# Fitting a nanobody to a charged helix on a DUF167 protein

This site posed a mixed chemical problem. One helix presented long, charged side chains right beside small hydrophobic ones, with polar loops nearby. A binder had to cover the greasy patches without stranding the charges, which are costly to take out of water unless they find a partner.

The target was a DUF167 domain-containing protein from unclassified Thermoplasmatales: MKIDVIVRHGDRPVEEIEGKVVVFTNEKRKNNRANVDVIRQLAKYYSVSISNIRIVAGATRPKKTIEIVM

The starting nanobody (VHH), numbered sequentially along its chain: QVQLQESGGGSVQAGGSLRLSCVASGSISGIALTDWYRQAPGKQRELVAGISSSGHTIYGDFVKGRFTISRDNAKNTVYLQMDSLKPEDTAVYYCAALKRLSGTTFETYWGHGTQVTVSS

Here is the predicted structure of the unmutated complex.
């Protein structure tokens, strides 16, 4: 399953806003810290493990395509 | 690659405590996140707790303050202190590590699991 998410700066749980999945992070983009945080938060939000979440597009951009691998 | 070894499981009475350990070895540079998951028979694997390389922690909702994740970098070990154990906590507990491979690519490594049994 593939989804598009929007990453924004903030300290809030993952939420759906106007039909879009929004992930909030305060992590810096350096050293993949923001991407690790995105993976962690999406795994929790969808009740899957971190091994089920892959960033397949937009790894360096706020708009990302995520694959949920089951 | 990364090898993860869990220990510290066993049988305990309800209300008791256990401390699980996850020791990482091999090519451990680049581990960004270490999580504990559990799986009871007939149930899906679920997040218990996680700790990032920067020290940020996360807990599954069912934990409700009963468990604490911590890390000892000198020993390459992540701990799960489990207090106020309930029969519902009976499961196999797995350690998982998210490692950065290159660029924006990650890989997850799993331990073999340690059994926790809580009797009433």
């Amino acid at each position: 399953m593939k989804i598009d998410v929007i990453v924004r700066h903030g300290d809030r749980p993952v939420e759906e806003i106007e039909g879009k999945v929004v992930v909030f992070t305060n992590e810096k983009r350096k050293n993949n810290r923001a991407n690790v945080d995105v993976i962690r938060q999406l795994a929790k939000y969808y009740s899957v493990s971190i091994s089920n979440i892959r960033i397949v597009a937009g790894a360096t951009r706020p708009k990302k395509t995520i694959e949920i691998v089951m | 690659q990364v090898q993860l070894q869990e220990s510290g499981g066993g049988s305990v009475q309800a209300g008791g405590s256990l401390r699980l350990s996850c020791v990482a070895s091999g090519s451990i540079s680049g581990i960004a996140l270490t999580d504990w998951y559990r799986q009871a028979p007939g149930k899906q694997r679920e997040l218990v707790a996680g700790i990032s390389s920067s020290g940020h922690t996360i807990y599954g909702d069912f934990v409700k303050g009963r468990f604490t994740i911590s890390r000892d970098n000198a020993k390459n070990t992540v701990y799960l202190q489990m207090d106020s154990l309930k029969p519902e906590d009976t499961a196999v507990y797995y350690c998982a590590a998210l490692k950065r491979l290159s660029g924006t690519t990650f890989e997850t490594y799993w331990g073999h699991g340690t059994q926790v049994t809580v009797s009433s």

All structures and binding outcomes here were predictions, with no measurements behind them.

In the starting model, the binder's CDR1 and CDR2 lay against target V36, R40 and K44, its CDR3 covered the region from N32 to I39, and its framework met the S49–S51 loop. Each step mutated the running best and was compared with it.

## Step 1: S53->D

The S53->D variant was predicted to bind more strongly than the starting design, and became the running best. The CDR2 serine had no steady contact, whereas aspartate formed a salt bridge with target R33, the likely source of the gain. Nearby, binder S54 gained a hydrogen bond to target E27.

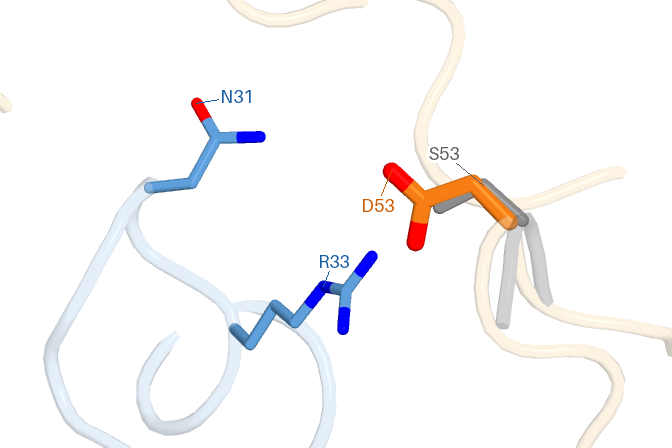
S53->D beside target N31 and R33, with the old side chain gray, the new one orange and target residues blue. Only one of the repeated predictions is pictured each time, with dashes for its possible hydrogen bonds; the description keeps to bonds found in a majority of the models.

## Step 2: S52->W + T57->Q + L98->V

S52->W + T57->Q + L98->V was expected to weaken binding greatly, and was dropped. The two CDR2 residues had only grazed target R40, while CDR3's L98 had rested on target I39. No reliable binding mode emerged. Tryptophan may have been too bulky, but no mutation could be singled out.

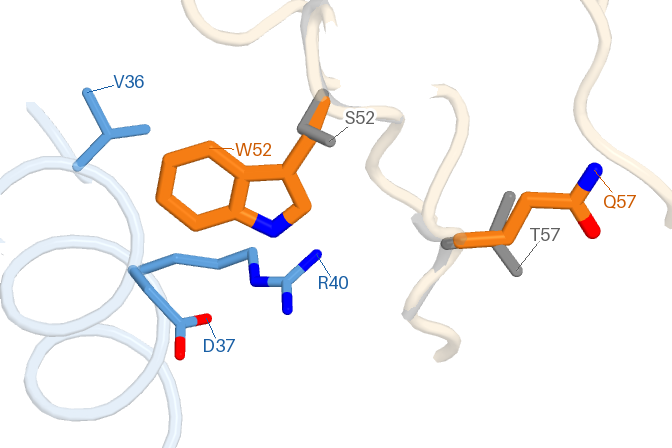
S52->W + T57->Q overlaid on the earlier pose, near target V36, D37 and R40.

## Step 3: S54->R + I58->S + T108->A

Applied to the running best, S54->R + I58->S + T108->A strongly disfavored predicted binding. In CDR2, R54 traded a hydrogen bond with target E27 for a salt bridge, but brought positive charge close to target R33. Binder S58 nearly lost target R40, and CDR3's A108 lost target I50. Repulsion and thinner packing probably outweighed the new bridge.

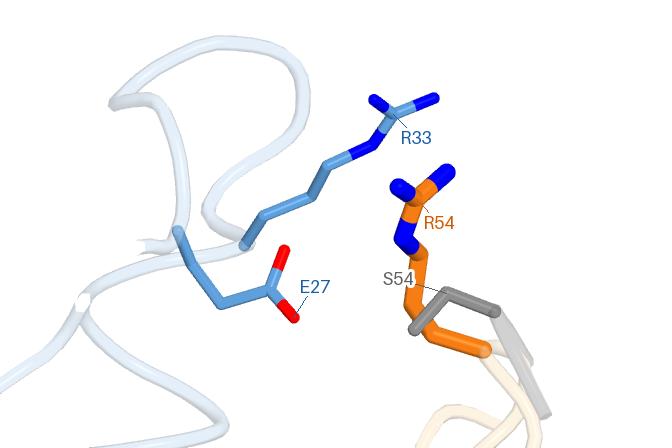
S54->R with target E27 and R33.

## Step 4: L33->F

For the L33->F variant, the modelled interface bound far worse. This CDR1 leucine had packed against target R40 and I50, and with phenylalanine the complex could not be placed confidently. A rigid ring may not have fitted that space.

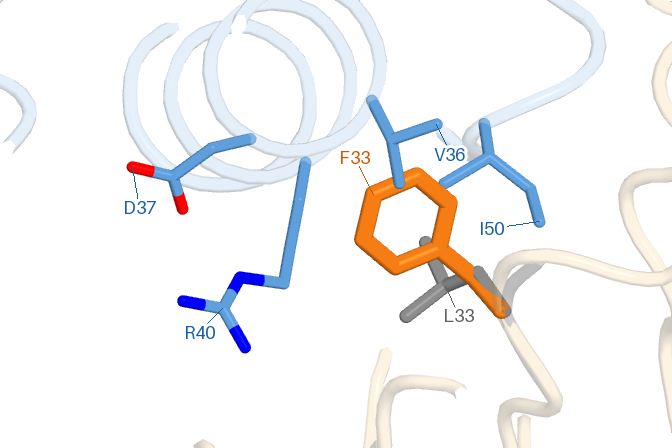
L33->F overlaid on the earlier pose, near target V36, D37, R40 and I50.

## Step 5: L33->S

According to the prediction, L33->S made the binder much worse at holding the target. Again there was no dependable pose. Serine presumably gave up leucine's packing on target R40 and I50 without enough compensation in this background.

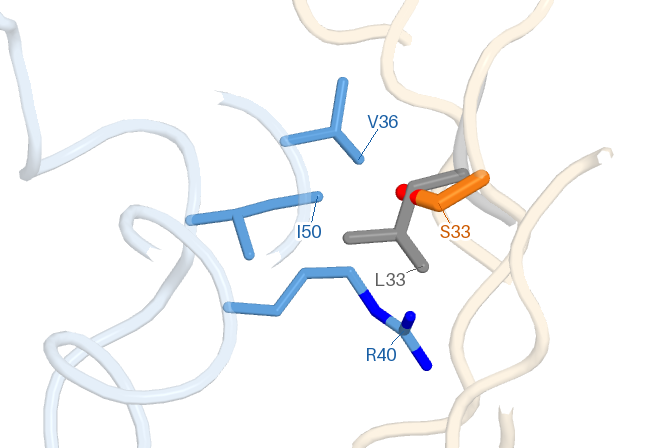
L33->S near target V36, R40 and I50.

## Step 6: A32->Y + I58->M + L98->F

The A32->Y + I58->M + L98->F variant was predicted to bind far more weakly than the running best. The original residues, one in each CDR, had touched target V36, R40 and I39 respectively. The bulkier combination may have crowded the helix, but its placement was too uncertain to tell.

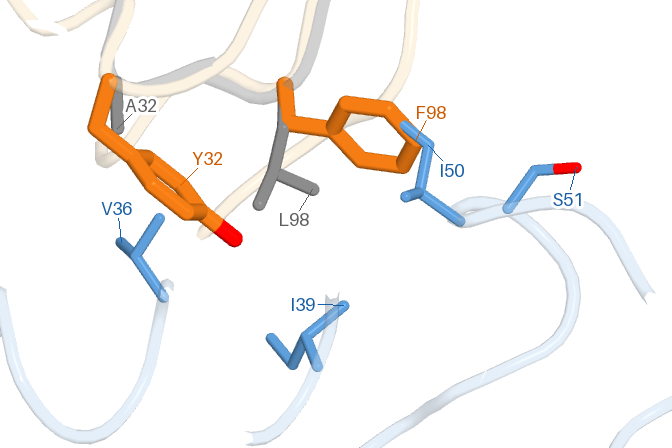
L98->F + A32->Y overlaid on the earlier pose, near target V36, I39, I50 and S51.

## Step 7: D35->P + S54->A + T104->V + F106->Y

D35->P + S54->A + T104->V + F106->Y was expected to weaken binding sharply. Binder D35 had touched target I50, S54 had hydrogen-bonded to target E27, T104 had met target A59, and F106 had covered the helix around V36. No convincing pose resulted. Proline could have distorted the strand at CDR1's end, though that was not tested alone.

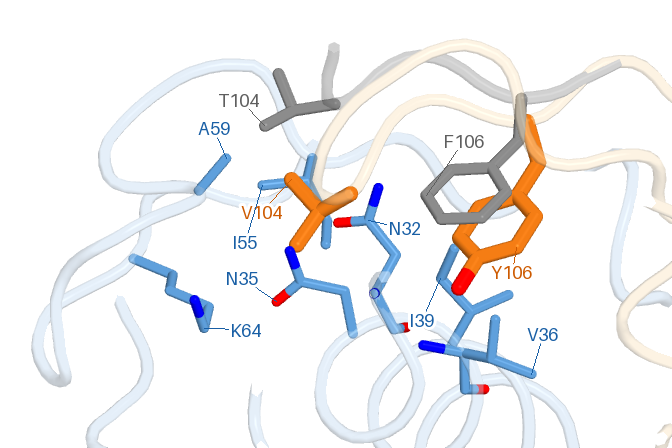
F106->Y + T104->V overlaid on the earlier pose, near target N32, V36, I39 and A59.

## Step 8: A32->Y + H56->K + R100->L

A32->Y + H56->K + R100->L favored binding in the model, and all three were carried forward. Binder Y32 kept alanine's contact with target V36, added N32 and hydrogen-bonded to the backbone of N31. CDR3's L100 packed on target N32 and removed a positive charge from beside target R33. CDR2's K56 lost histidine's backbone hydrogen bond to target R40, while binder D35 gained a salt bridge there. Wider packing and less repulsion plausibly both helped.

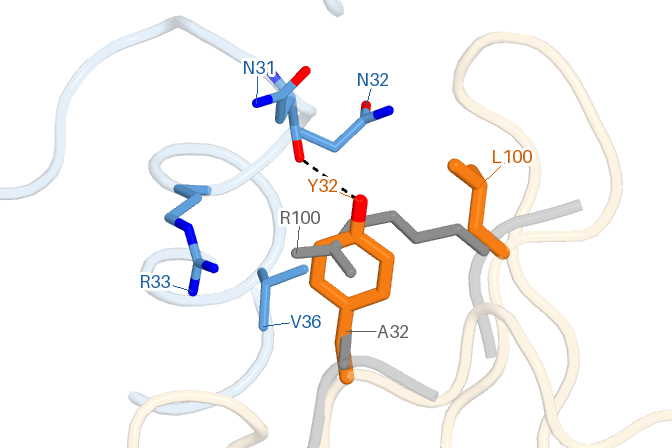
R100->L + A32->Y with target N31, N32, R33 and V36.

## Step 9: Y32->K + I51->V + Y59->I

For the Y32->K + I51->V + Y59->I variant, the computed interface bound much worse. Binder K32 retained target V36 but lost N31 and N32. In CDR2, I59 lost the backbone hydrogen bond to target K44, and position 51 stayed marginal. A new salt bridge from binder K56 to target D37 apparently could not cover those losses.

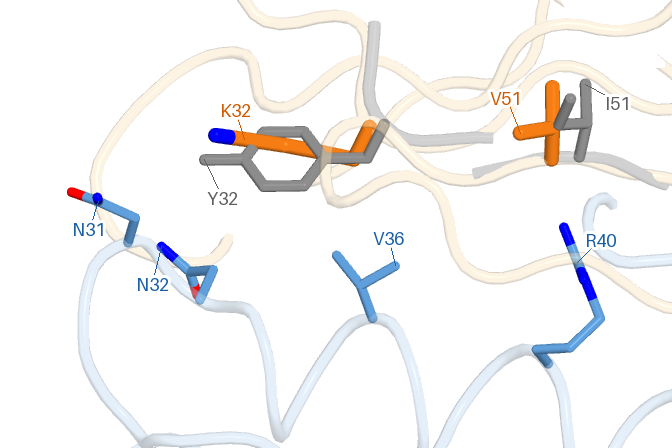
Y32->K + I51->V with target N31, N32, V36 and R40.

## Step 10: F106->Y

According to the prediction, F106->Y left the binder far worse at holding the target. The CDR3 ring stayed on target V36 and I39 and gained a hydrogen bond to the I53 backbone, but left N32. Binder L98 also lost target I39, and W110 lost target S51, suggesting that accommodating the hydroxyl disturbed neighboring packing.

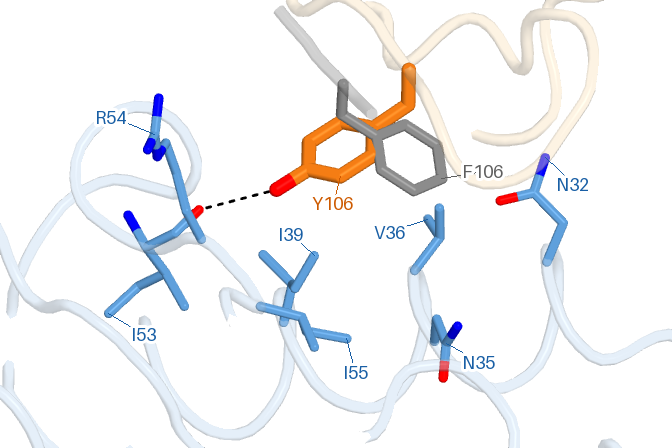
F106->Y with target N32, V36, I39 and I53.

## Step 11: I58->E + G103->T + T108->S

The I58->E + G103->T + T108->S variant was predicted to show much weaker binding. Binder E58 formed salt bridges with target R40 and K44, but CDR3's T103 lost glycine's backbone hydrogen bond to target N32, and S108 lost target I50. Exposed salt bridges often yield little net energy, which may be why these did not rescue the set.

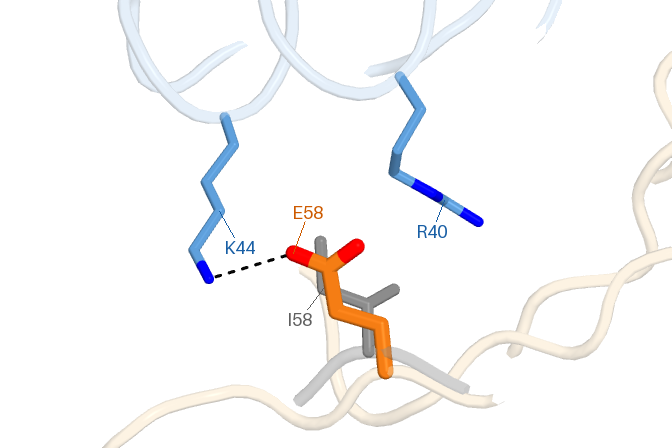
I58->E with target R40 and K44.

## Step 12: L98->V + T105->N + F106->Y

L98->V + T105->N + F106->Y was expected to improve binding, and this CDR3 set joined the running best. Position 98 switched from target I39 to V36, Y106 covered both, and N105 brushed target N32, where threonine had made no steady contact. Binder Y32 gained a hydrogen bond to target E27. Since F106->Y alone had fared badly, its companions mattered, perhaps because the smaller valine made room.

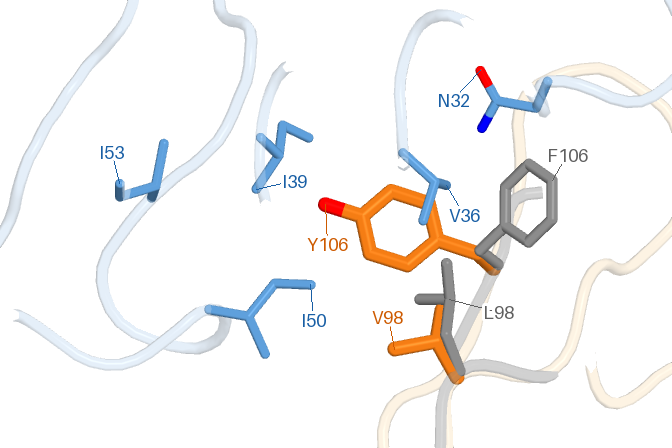
F106->Y + L98->V with the old binder overlaid on the new pose, near target N32, V36, I39, I50 and I53.

## Step 13: L33->S + I58->L + T104->L + T108->V

Applied to the running best, L33->S + I58->L + T104->L + T108->V favored predicted binding and was kept. Binder S33 gave up target V36 but hydrogen-bonded to R40. L58 added target Q41 to its R40 and K44 contacts, L104 added packing to its backbone hydrogen bond with target N32, and V108 packed on target I50, which threonine had by then only skimmed. Binder Y32 spread onto target D37 and R40. That extra coverage may explain why serine was tolerated here, unlike in step 5.

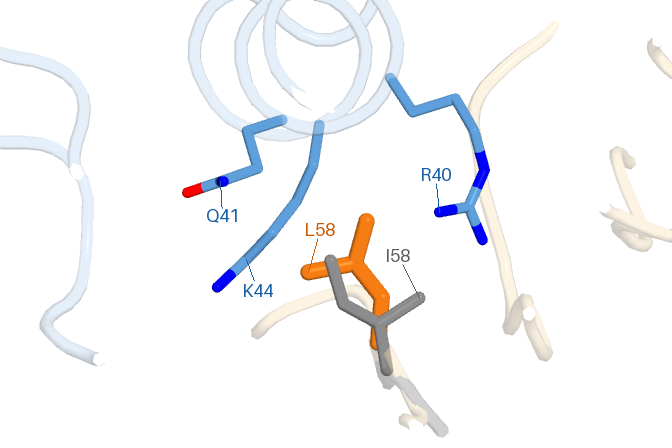
I58->L with target R40, Q41 and K44.

## Step 14: I51->Y

For the I51->Y variant, the modelled interface bound about the same, so isoleucine stayed. Both residues made only glancing contact with target R40, consistent with a CDR2 position contributing little directly.

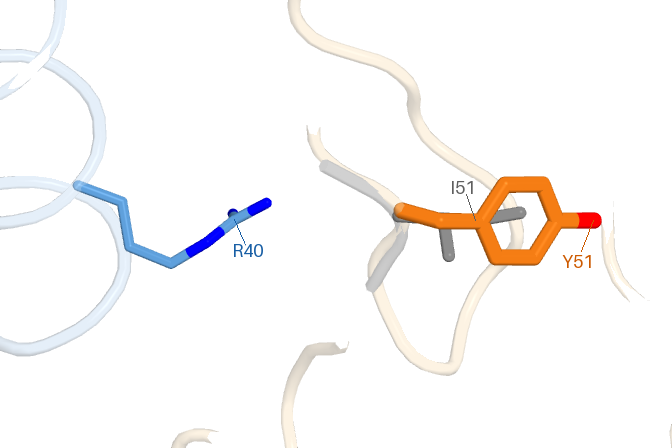
I51->Y near target R40.

## Step 15: D35->G + D53->N + L58->P + Y106->F

According to the prediction, D35->G + D53->N + L58->P + Y106->F made the binder much worse at holding the target. The set removed the acids paired with target R40 and R33, and altered residues packing near target K44 and I39. Lost charge pairing was a plausible cause, but without a trustworthy pose the blame could not be divided.

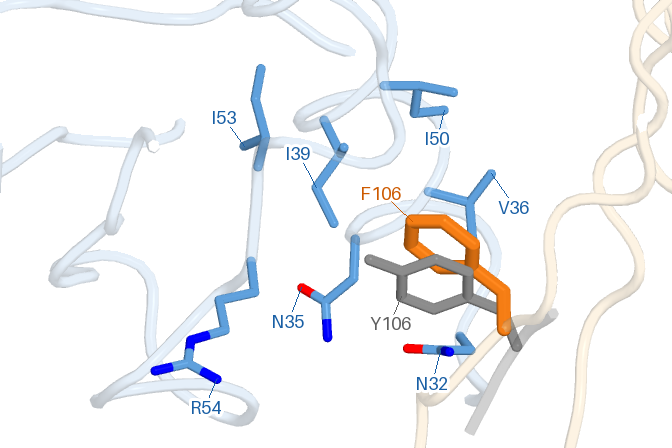
Y106->F overlaid on the earlier pose, near target V36, I39, I50 and I53.

## Step 16: Y32->E + S33->G + L104->P

The Y32->E + S33->G + L104->P variant was predicted to bind far more weakly, and was dropped. Binder E32 bridged to target R33, but put negative charge beside E27 and lost tyrosine's packing on D37 and R40. G33 lost the hydrogen bond to target R40, and P104 kept its backbone bond to target N32 without the packing. Once again, a salt bridge seemed poor compensation for lost coverage.

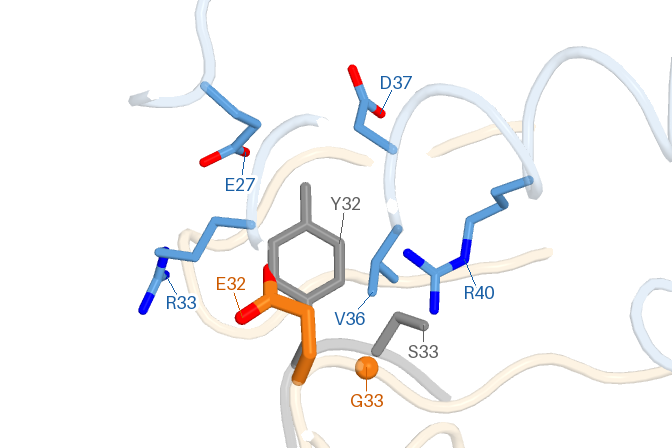
Y32->E + S33->G with target E27, R33, V36, D37 and R40.

## What the predictions favored

The best design came from step 13, carrying the mutations of steps 1, 8, 12 and 13. It had a confidently modelled interface and far better predicted binding than the start.

Its sequence: QVQLQESGGGSVQAGGSLRLSCVASGSISGIYSTDWYRQAPGKQRELVAGISDSGKTLYGDFVKGRFTISRDNAKNTVYLQMDSLKPEDTAVYYCAAVKLLSGLNYEVYWGHGTQVTVSS

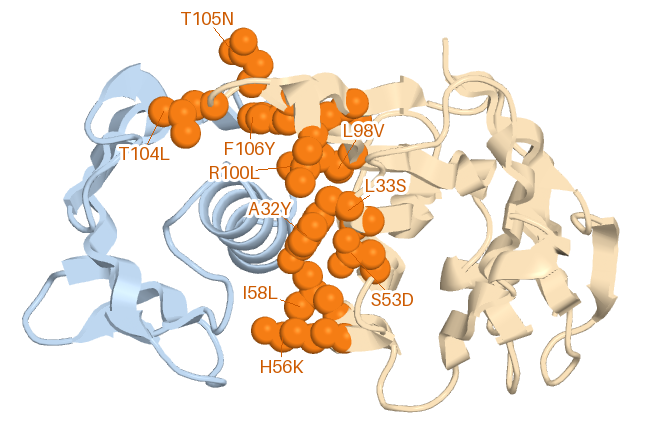
The final complex, with the target pale blue, the binder pale orange and mutated side chains as orange spheres.

The predictions favored acids at binder positions 53 and 35, facing target R33 and R40, with D53 the only gain isolated by a single mutation. They also favored a broad aromatic at 32 across the helix, and nonpolar coverage from V98, L100 and the Y106 ring over target V36 and I39. Binder L58 covered target R40 to K44, L104 met target N32, and V108 met target I50. The unchanged framework contributed too, with Y37 and W110 at the target's S49–S51 loop and D61 paired with target K44.

The models argued against phenylalanine at binder 33, and against sets that placed like charges beside target R33 or E27, or gained salt bridges while shedding packing. Binder S33 and Y106 were favored only alongside other mutations, so neither should be copied in isolation.